# Designing a minibinder for a Deinococcus DUF1844 protein

The target is a DUF1844 domain-containing protein from Deinococcus.

Target sequence: MPHPEFVGLVNTLQATAEAALGDLNAATASAARDGLLDQSRARQTAERSLKLLTMLAEKTRGNLDFTEADLLTGAIGSLRARLDEQPAPPTELPMFGGPNSGN

Starting binder sequence: SEDKEALKREIREMIDWIDELMDEFEEKEEEFEAYEKANPGGPGDPDSEVEEQLEYIRTFYKILKRLRRPMKKFLAAL

In silico complex, binder last:
């Protein structure tokens, strides 16, 4: 029997991350990409949400019912894939990967 | 126990982060509303982008507000 506060937390964490990354709808996606929410802060919000979800998974290992486990696994997988597909804007300065990485 | 304390810390930090974002969105909402008041161009005007940004700000603010409460409840239950 799923714990309502846990389900609510997971759902809302995922929704917050998706809103920050502009996944809610066309209007919110456009606004996020136009920099209304700083892209660094948007990504950081999504990363903090994913970190919390991952810690919840570790803390609750073996103690979740099927609904809670499926919800949590789905949220983590979805956000991880989203963040990997949209890495932080690439630096044009690979400071440690260049021919002379002596900064 | 150490894992529990780390989880509590991350929840508190996320709550603080949410509060910071909510404060920023309140300021941005005030800025856009002031811009609209100073520039009463009406519908179909270039200012329609400001209306979309206001809708986004208000929508995300509601989501942040909805996250804050369960975060605090879960923290208290730990």

All structures and binding outcomes here are computed predictions, and none has been measured.

## The start of binder helix 1

What does phenylalanine in place of the binder's Leu7 do?

Result: It is predicted to improve binding. The ring keeps leucine's contacts with target Leu56 and Lys59 and adds Met55, probably covering more nonpolar surface. This becomes the best design so far, the parent and benchmark for each variant until one improves on it.

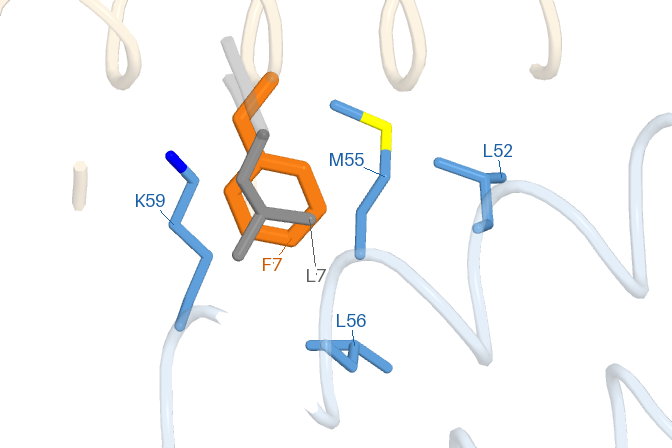
Phenylalanine (orange) in place of Leu7 (gray), with target Leu52, Met55, Leu56 and Lys59 (blue). Here and below, any dashes link polar atoms that lie close in one sampled model; a bond that most other predictions lack is treated as absent in the text.

## Binder helix 2 and the target loop

How does the binder fare with arginine in place of Gln53 and isoleucine in place of Thr59?

Result: It is far less likely to bind, by the model, and both substitutions are dropped. Gln53 hydrogen-bonds to target Asp34, while Thr59 has no stable contact. The variant has no reliable bound arrangement, so the cause is unclear.

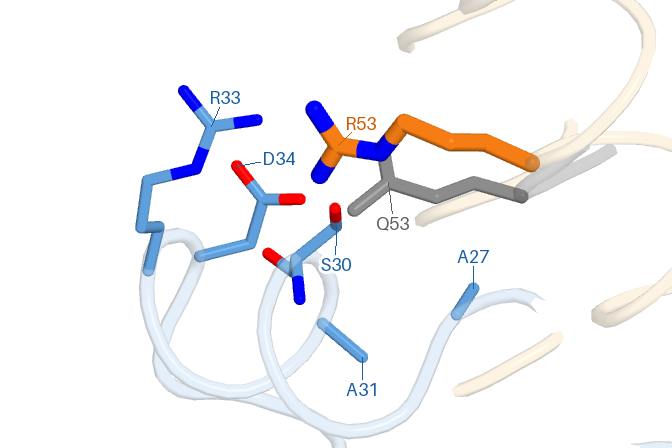
Arginine in place of Gln53, overlaid on the earlier pose near target Ser30, Arg33 and Asp34.

What about methionine in place of Tyr56, with isoleucine in place of Thr59?

Result: This pair is predicted to impair binding severely and is discarded. Methionine lacks the hydroxyl available for Tyr56's hydrogen bond to the backbone of target Ala19. However, no convincing complex emerges, and Ile59 could also be responsible.

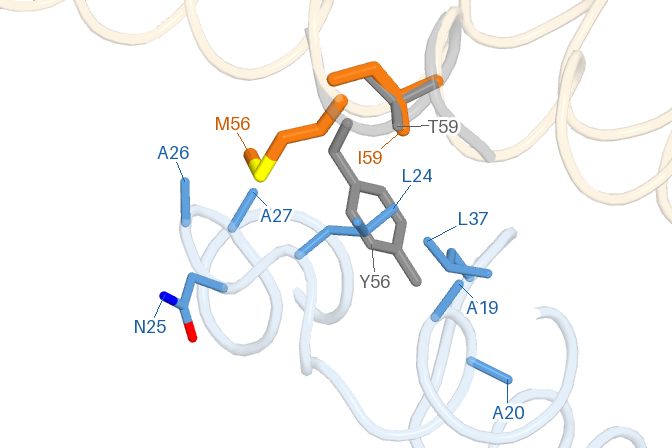
Methionine in place of Tyr56 and isoleucine in place of Thr59, overlaid on the earlier pose near target Ala19 and Leu24.

Do aspartate in place of Glu49 and lysine in place of Arg66 change anything?

Result: Predicted binding stays about level, and neither is kept. Position 49 loses a faint contact with target Ser30, and position 66 still grazes target Thr12. Both retain their charge, which may explain the tolerance.

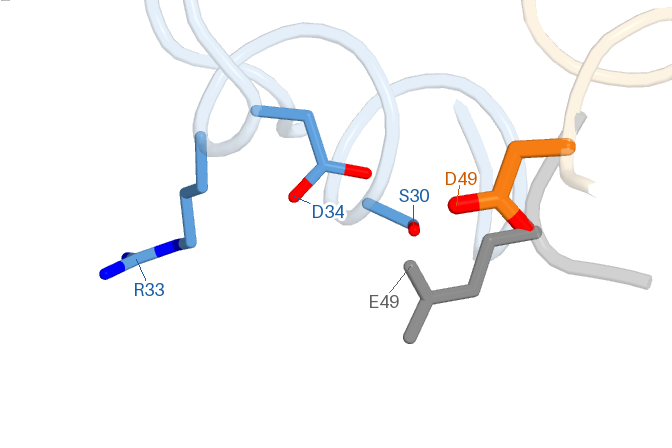
Aspartate in place of Glu49, with target Ser30, Arg33 and Asp34.

## Along the target helices

What follows from leucine in place of Trp17 and tyrosine in place of Pro70?

Result: The variant is far more likely to bind, by the model, and becomes the best design so far. Leu17 rests against target Gln44 and Thr45, giving up tryptophan's hydrogen bond to Thr45 and contacts with Arg41 and Arg48. Where Pro70 has no lasting contact, Tyr70 lies across target Glu5, Gly8, Leu9 and Thr12. That added surface and the removal of a helix-straining proline may help, but neither substitution is tested alone.

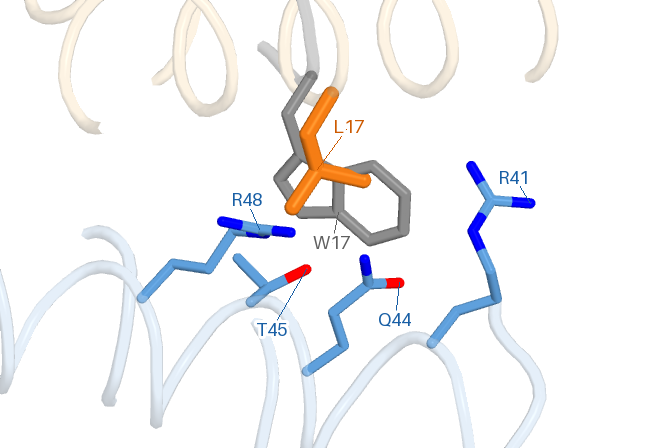
Leucine in place of Trp17, with target Arg41, Gln44, Thr45 and Arg48.

How do alanine in place of Glu13 and threonine in place of Leu67 compare?

Result: The model sees little difference, so neither is adopted. Ala13 gives up a salt bridge to target Arg48. Leu67 sits against target Thr12, Leu13 and Thr16, whereas Thr67 hydrogen-bonds to Thr16 and the Thr12 backbone, perhaps offsetting lost packing.

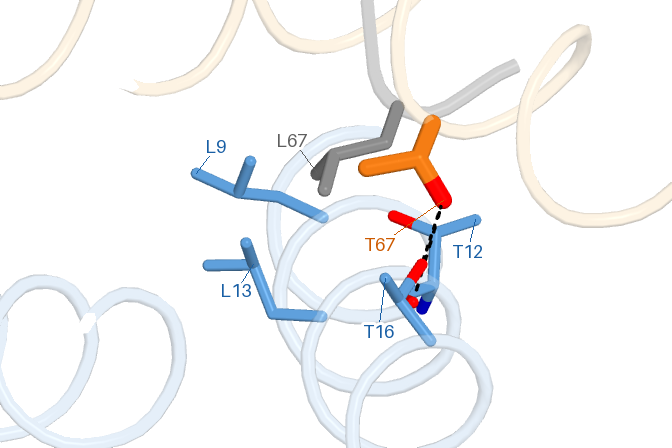
Threonine in place of Leu67, with target Thr12, Leu13 and Thr16.

What happens with aspartate in place of Glu24 and leucine in place of Phe60?

Result: Predicted binding falls sharply, and the pair is rejected. Glu24 forms a salt bridge with target Arg41, and Phe60 covers target Thr16, Ala19 and Ala20. Smaller side chains may fall short of these partners, though the model cannot place the variant reliably.

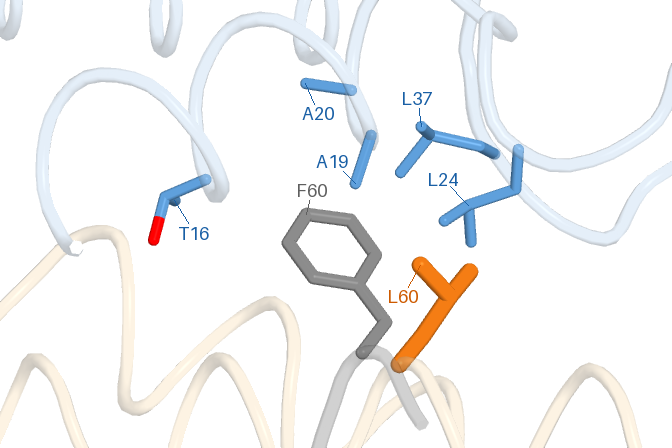
Leucine in place of Phe60, with target Thr16, Ala19 and Ala20.

And proline in place of Phe60, with arginine in place of Leu67?

Result: These are predicted to impair binding greatly and are left behind. Of Phe60's partners, Pro60 keeps only target Ala19. Arg67 hydrogen-bonds to target Thr12 but leaves Leu13 and Thr16. The binder shifts, and its Tyr56, Ile57 and Ile63 lose contacts, possibly because proline distorts the helix.

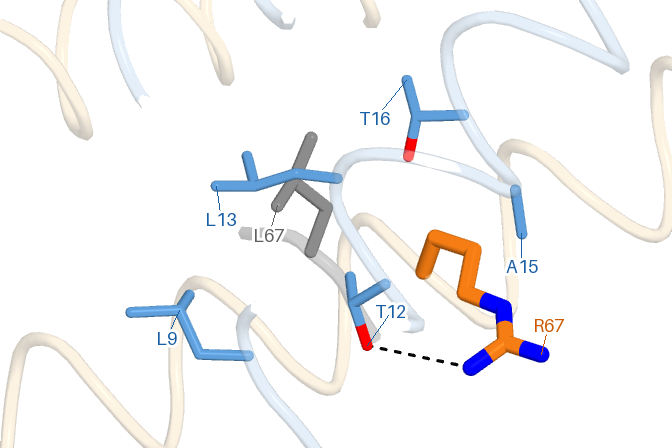
Arginine in place of Leu67, with target Thr12, Leu13, Ala15 and Thr16.

What does arginine in place of Met14 do by itself?

Result: Binding becomes much less likely, by the model, so methionine stays. Met14 nestles against target Arg48, Ser49 and Leu52. The variant yields no dependable complex, but burying a positive charge beside Arg48 is plausibly costly.

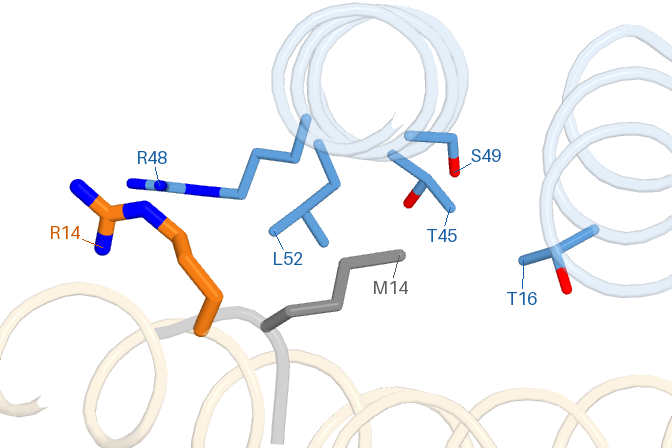
Arginine in place of Met14, overlaid on the earlier pose near target Arg48, Ser49 and Leu52.

How do glutamine in place of Glu10 and methionine in place of Tyr56 fare?

Result: Together they strongly impair predicted binding and are dropped. Neutral Gln10 loses the salt bridges to target Arg48 and Lys51. Met56 still meets target Leu36 but loses Leu24, Thr28 and the hydrogen bond to Ala19. Either substitution could account for the decline.

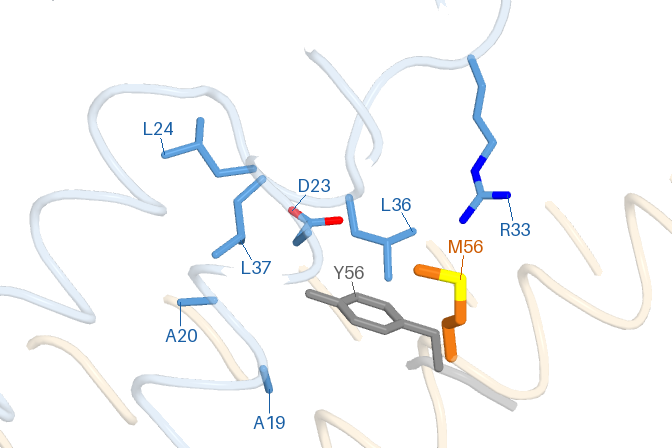
Methionine in place of Tyr56, with target Ala19, Leu24 and Leu36.

## The far end of binder helix 2

What is the effect of glutamate in place of Lys4 and phenylalanine in place of Leu67?

Result: By the model, this variant is far less likely to bind, and it is set aside. Position 4 only brushes target Lys59 either way. Phe67 keeps leucine's partners, but binder Phe60 loses target Thr16 and binder Arg66 loses target Thr12, suggesting that the bulky ring displaces its neighbours.

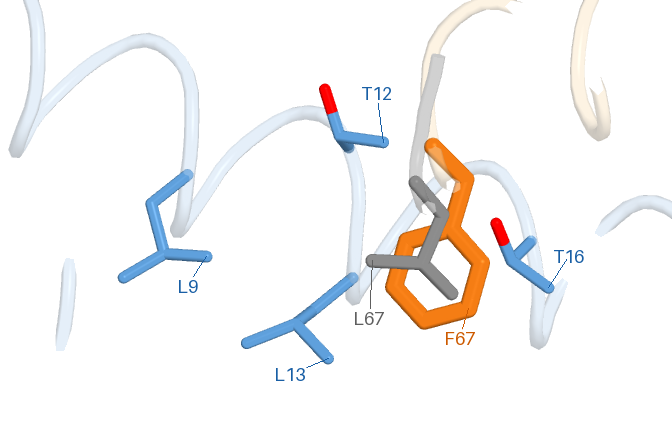
Phenylalanine in place of Leu67, with target Thr12, Leu13 and Thr16.

Does tyrosine in place of Arg66 matter?

Result: The prediction hardly moves, and arginine stays. Contact with target Thr12 becomes marginal, so it probably contributes little from this position.

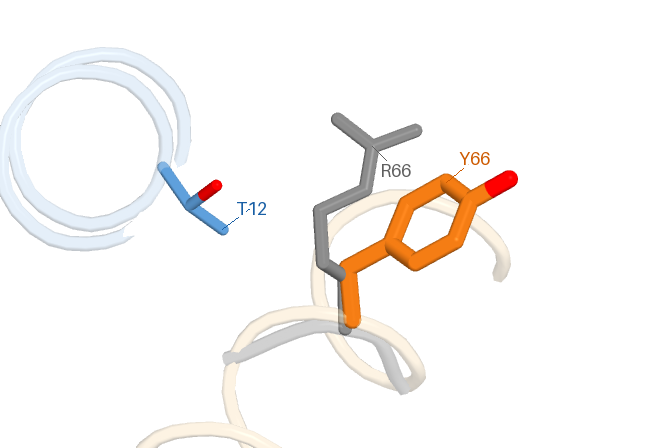
Tyrosine in place of Arg66, with target Thr12.

What comes of glutamate in place of Lys4 with arginine in place of Tyr70?

Result: Binding is about as likely as before, by the model, and neither carries forward. Arg70 leaves target Glu5 but still covers Gly8 and Leu9 and hydrogen-bonds to Thr12. Glu4 again just skims target Lys59. Its tolerance here points to Phe67 as the likelier cause of the earlier decline.

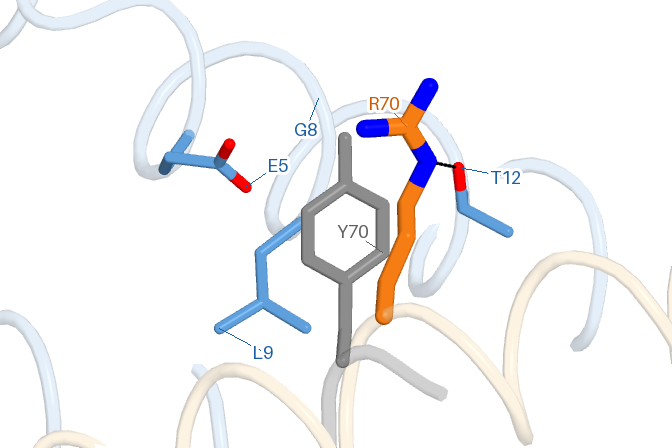
Arginine in place of Tyr70, with target Glu5, Gly8, Leu9 and Thr12.

How about histidine in place of Met71?

Result: It is predicted to impair binding severely and is rejected. Met71 only lightly touches target Leu9, Leu13 and Leu52, and the variant has no trustworthy pose, so contacts explain little. A polar ring may be unsuited to these oily surroundings.

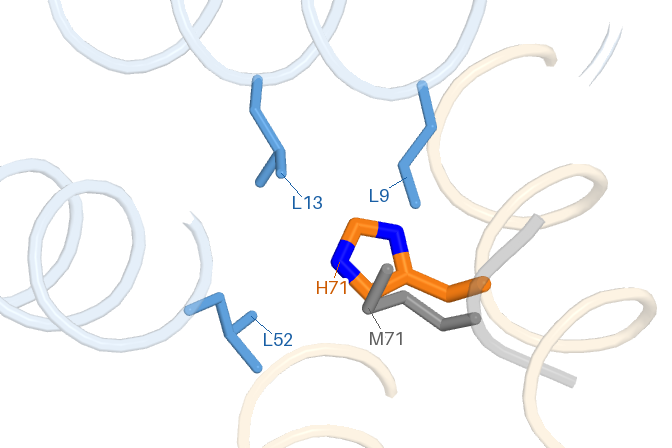
Histidine in place of Met71, with target Leu9, Leu13 and Leu52.

## The target's charged residues and loop

What happens with lysine in place of Glu10 and methionine in place of Gln53?

Result: The model rates binding far less likely, and both are discarded. Lys10 loses the salt bridges to target Arg48 and Lys51, and binder Glu13 loses its bridge to Arg48. Charge repulsion is a plausible cause, although Met53 also loses target Ala31 and scarcely reaches Leu36.

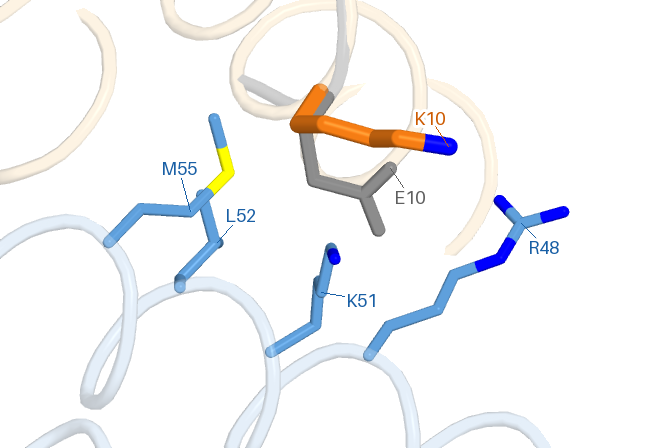
Lysine in place of Glu10, with target Arg48, Lys51 and Met55.

What do arginine in place of Asp47 and lysine in place of Tyr56 do?

Result: They are predicted to improve binding, and both are kept. Position 47 has no consistent target contact before or after. Lys56 gives up target Leu24, Thr28 and the Ala19 hydrogen bond, keeps Leu36 and lies against Asp23, whose opposite charge may suit it. Binder Phe25 gains target Leu24 and Leu36, and binder Lys28 hydrogen-bonds to the Leu36 backbone. The gain cannot be assigned to either substitution alone.

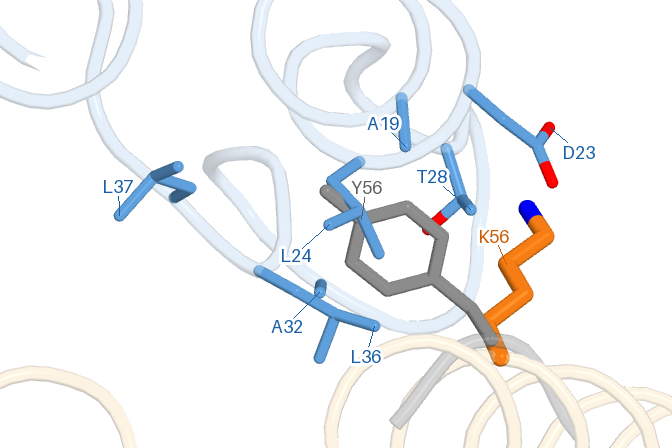
Lysine in place of Tyr56, with target Ala19, Asp23, Leu24 and Leu36.

## The whole interface

The best design overall carries Phe7, Leu17, Arg47, Lys56 and Tyr70. By the model, it is far more likely to bind than the starting design.

Final binder sequence: SEDKEAFKREIREMIDLIDELMDEFEEKEEEFEAYEKANPGGPGDPRSEVEEQLEKIRTFYKILKRLRRYMKKFLAAL

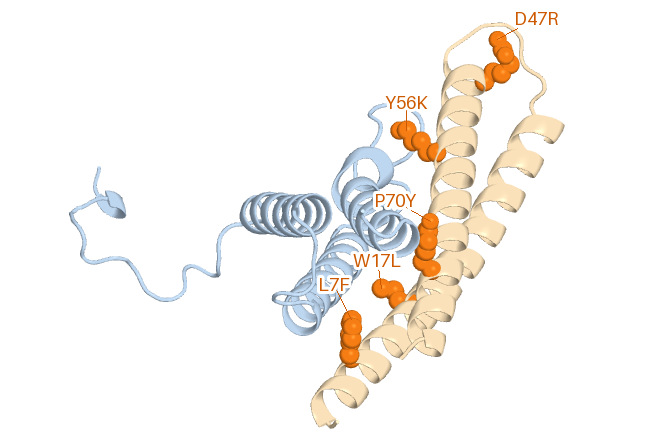
The final complex, with the target pale blue, the binder pale orange and changed side chains as orange spheres.

On binder helix 1, the predictions favor phenylalanine at 7 and nonpolar methionine at 14, beside the target's Leu52, Met55 and Leu56 patch. Glutamate at 10 complements target Arg48 and Lys51, and glutamate at 24 pairs with target Arg41. Leucine at 17 is favored together with tyrosine at 70.

On helix 2, where the evidence comes mostly from paired substitutions, they favor phenylalanine at 60 over target Thr16 and Ala19, modestly sized leucine or threonine at 67, and tyrosine or arginine at 70 to reach target Gly8 and Leu9. Lysine at 56, near target Asp23, does well alongside arginine at 47, while position 66 is permissive.

The predictions argue most directly against arginine at binder position 14 and histidine at 71. With less certainty, they also discourage removing the negative charge at 10, shrinking the side chain at 60, and placing methionine at 56, isoleucine at 59 or a bulky residue at 67.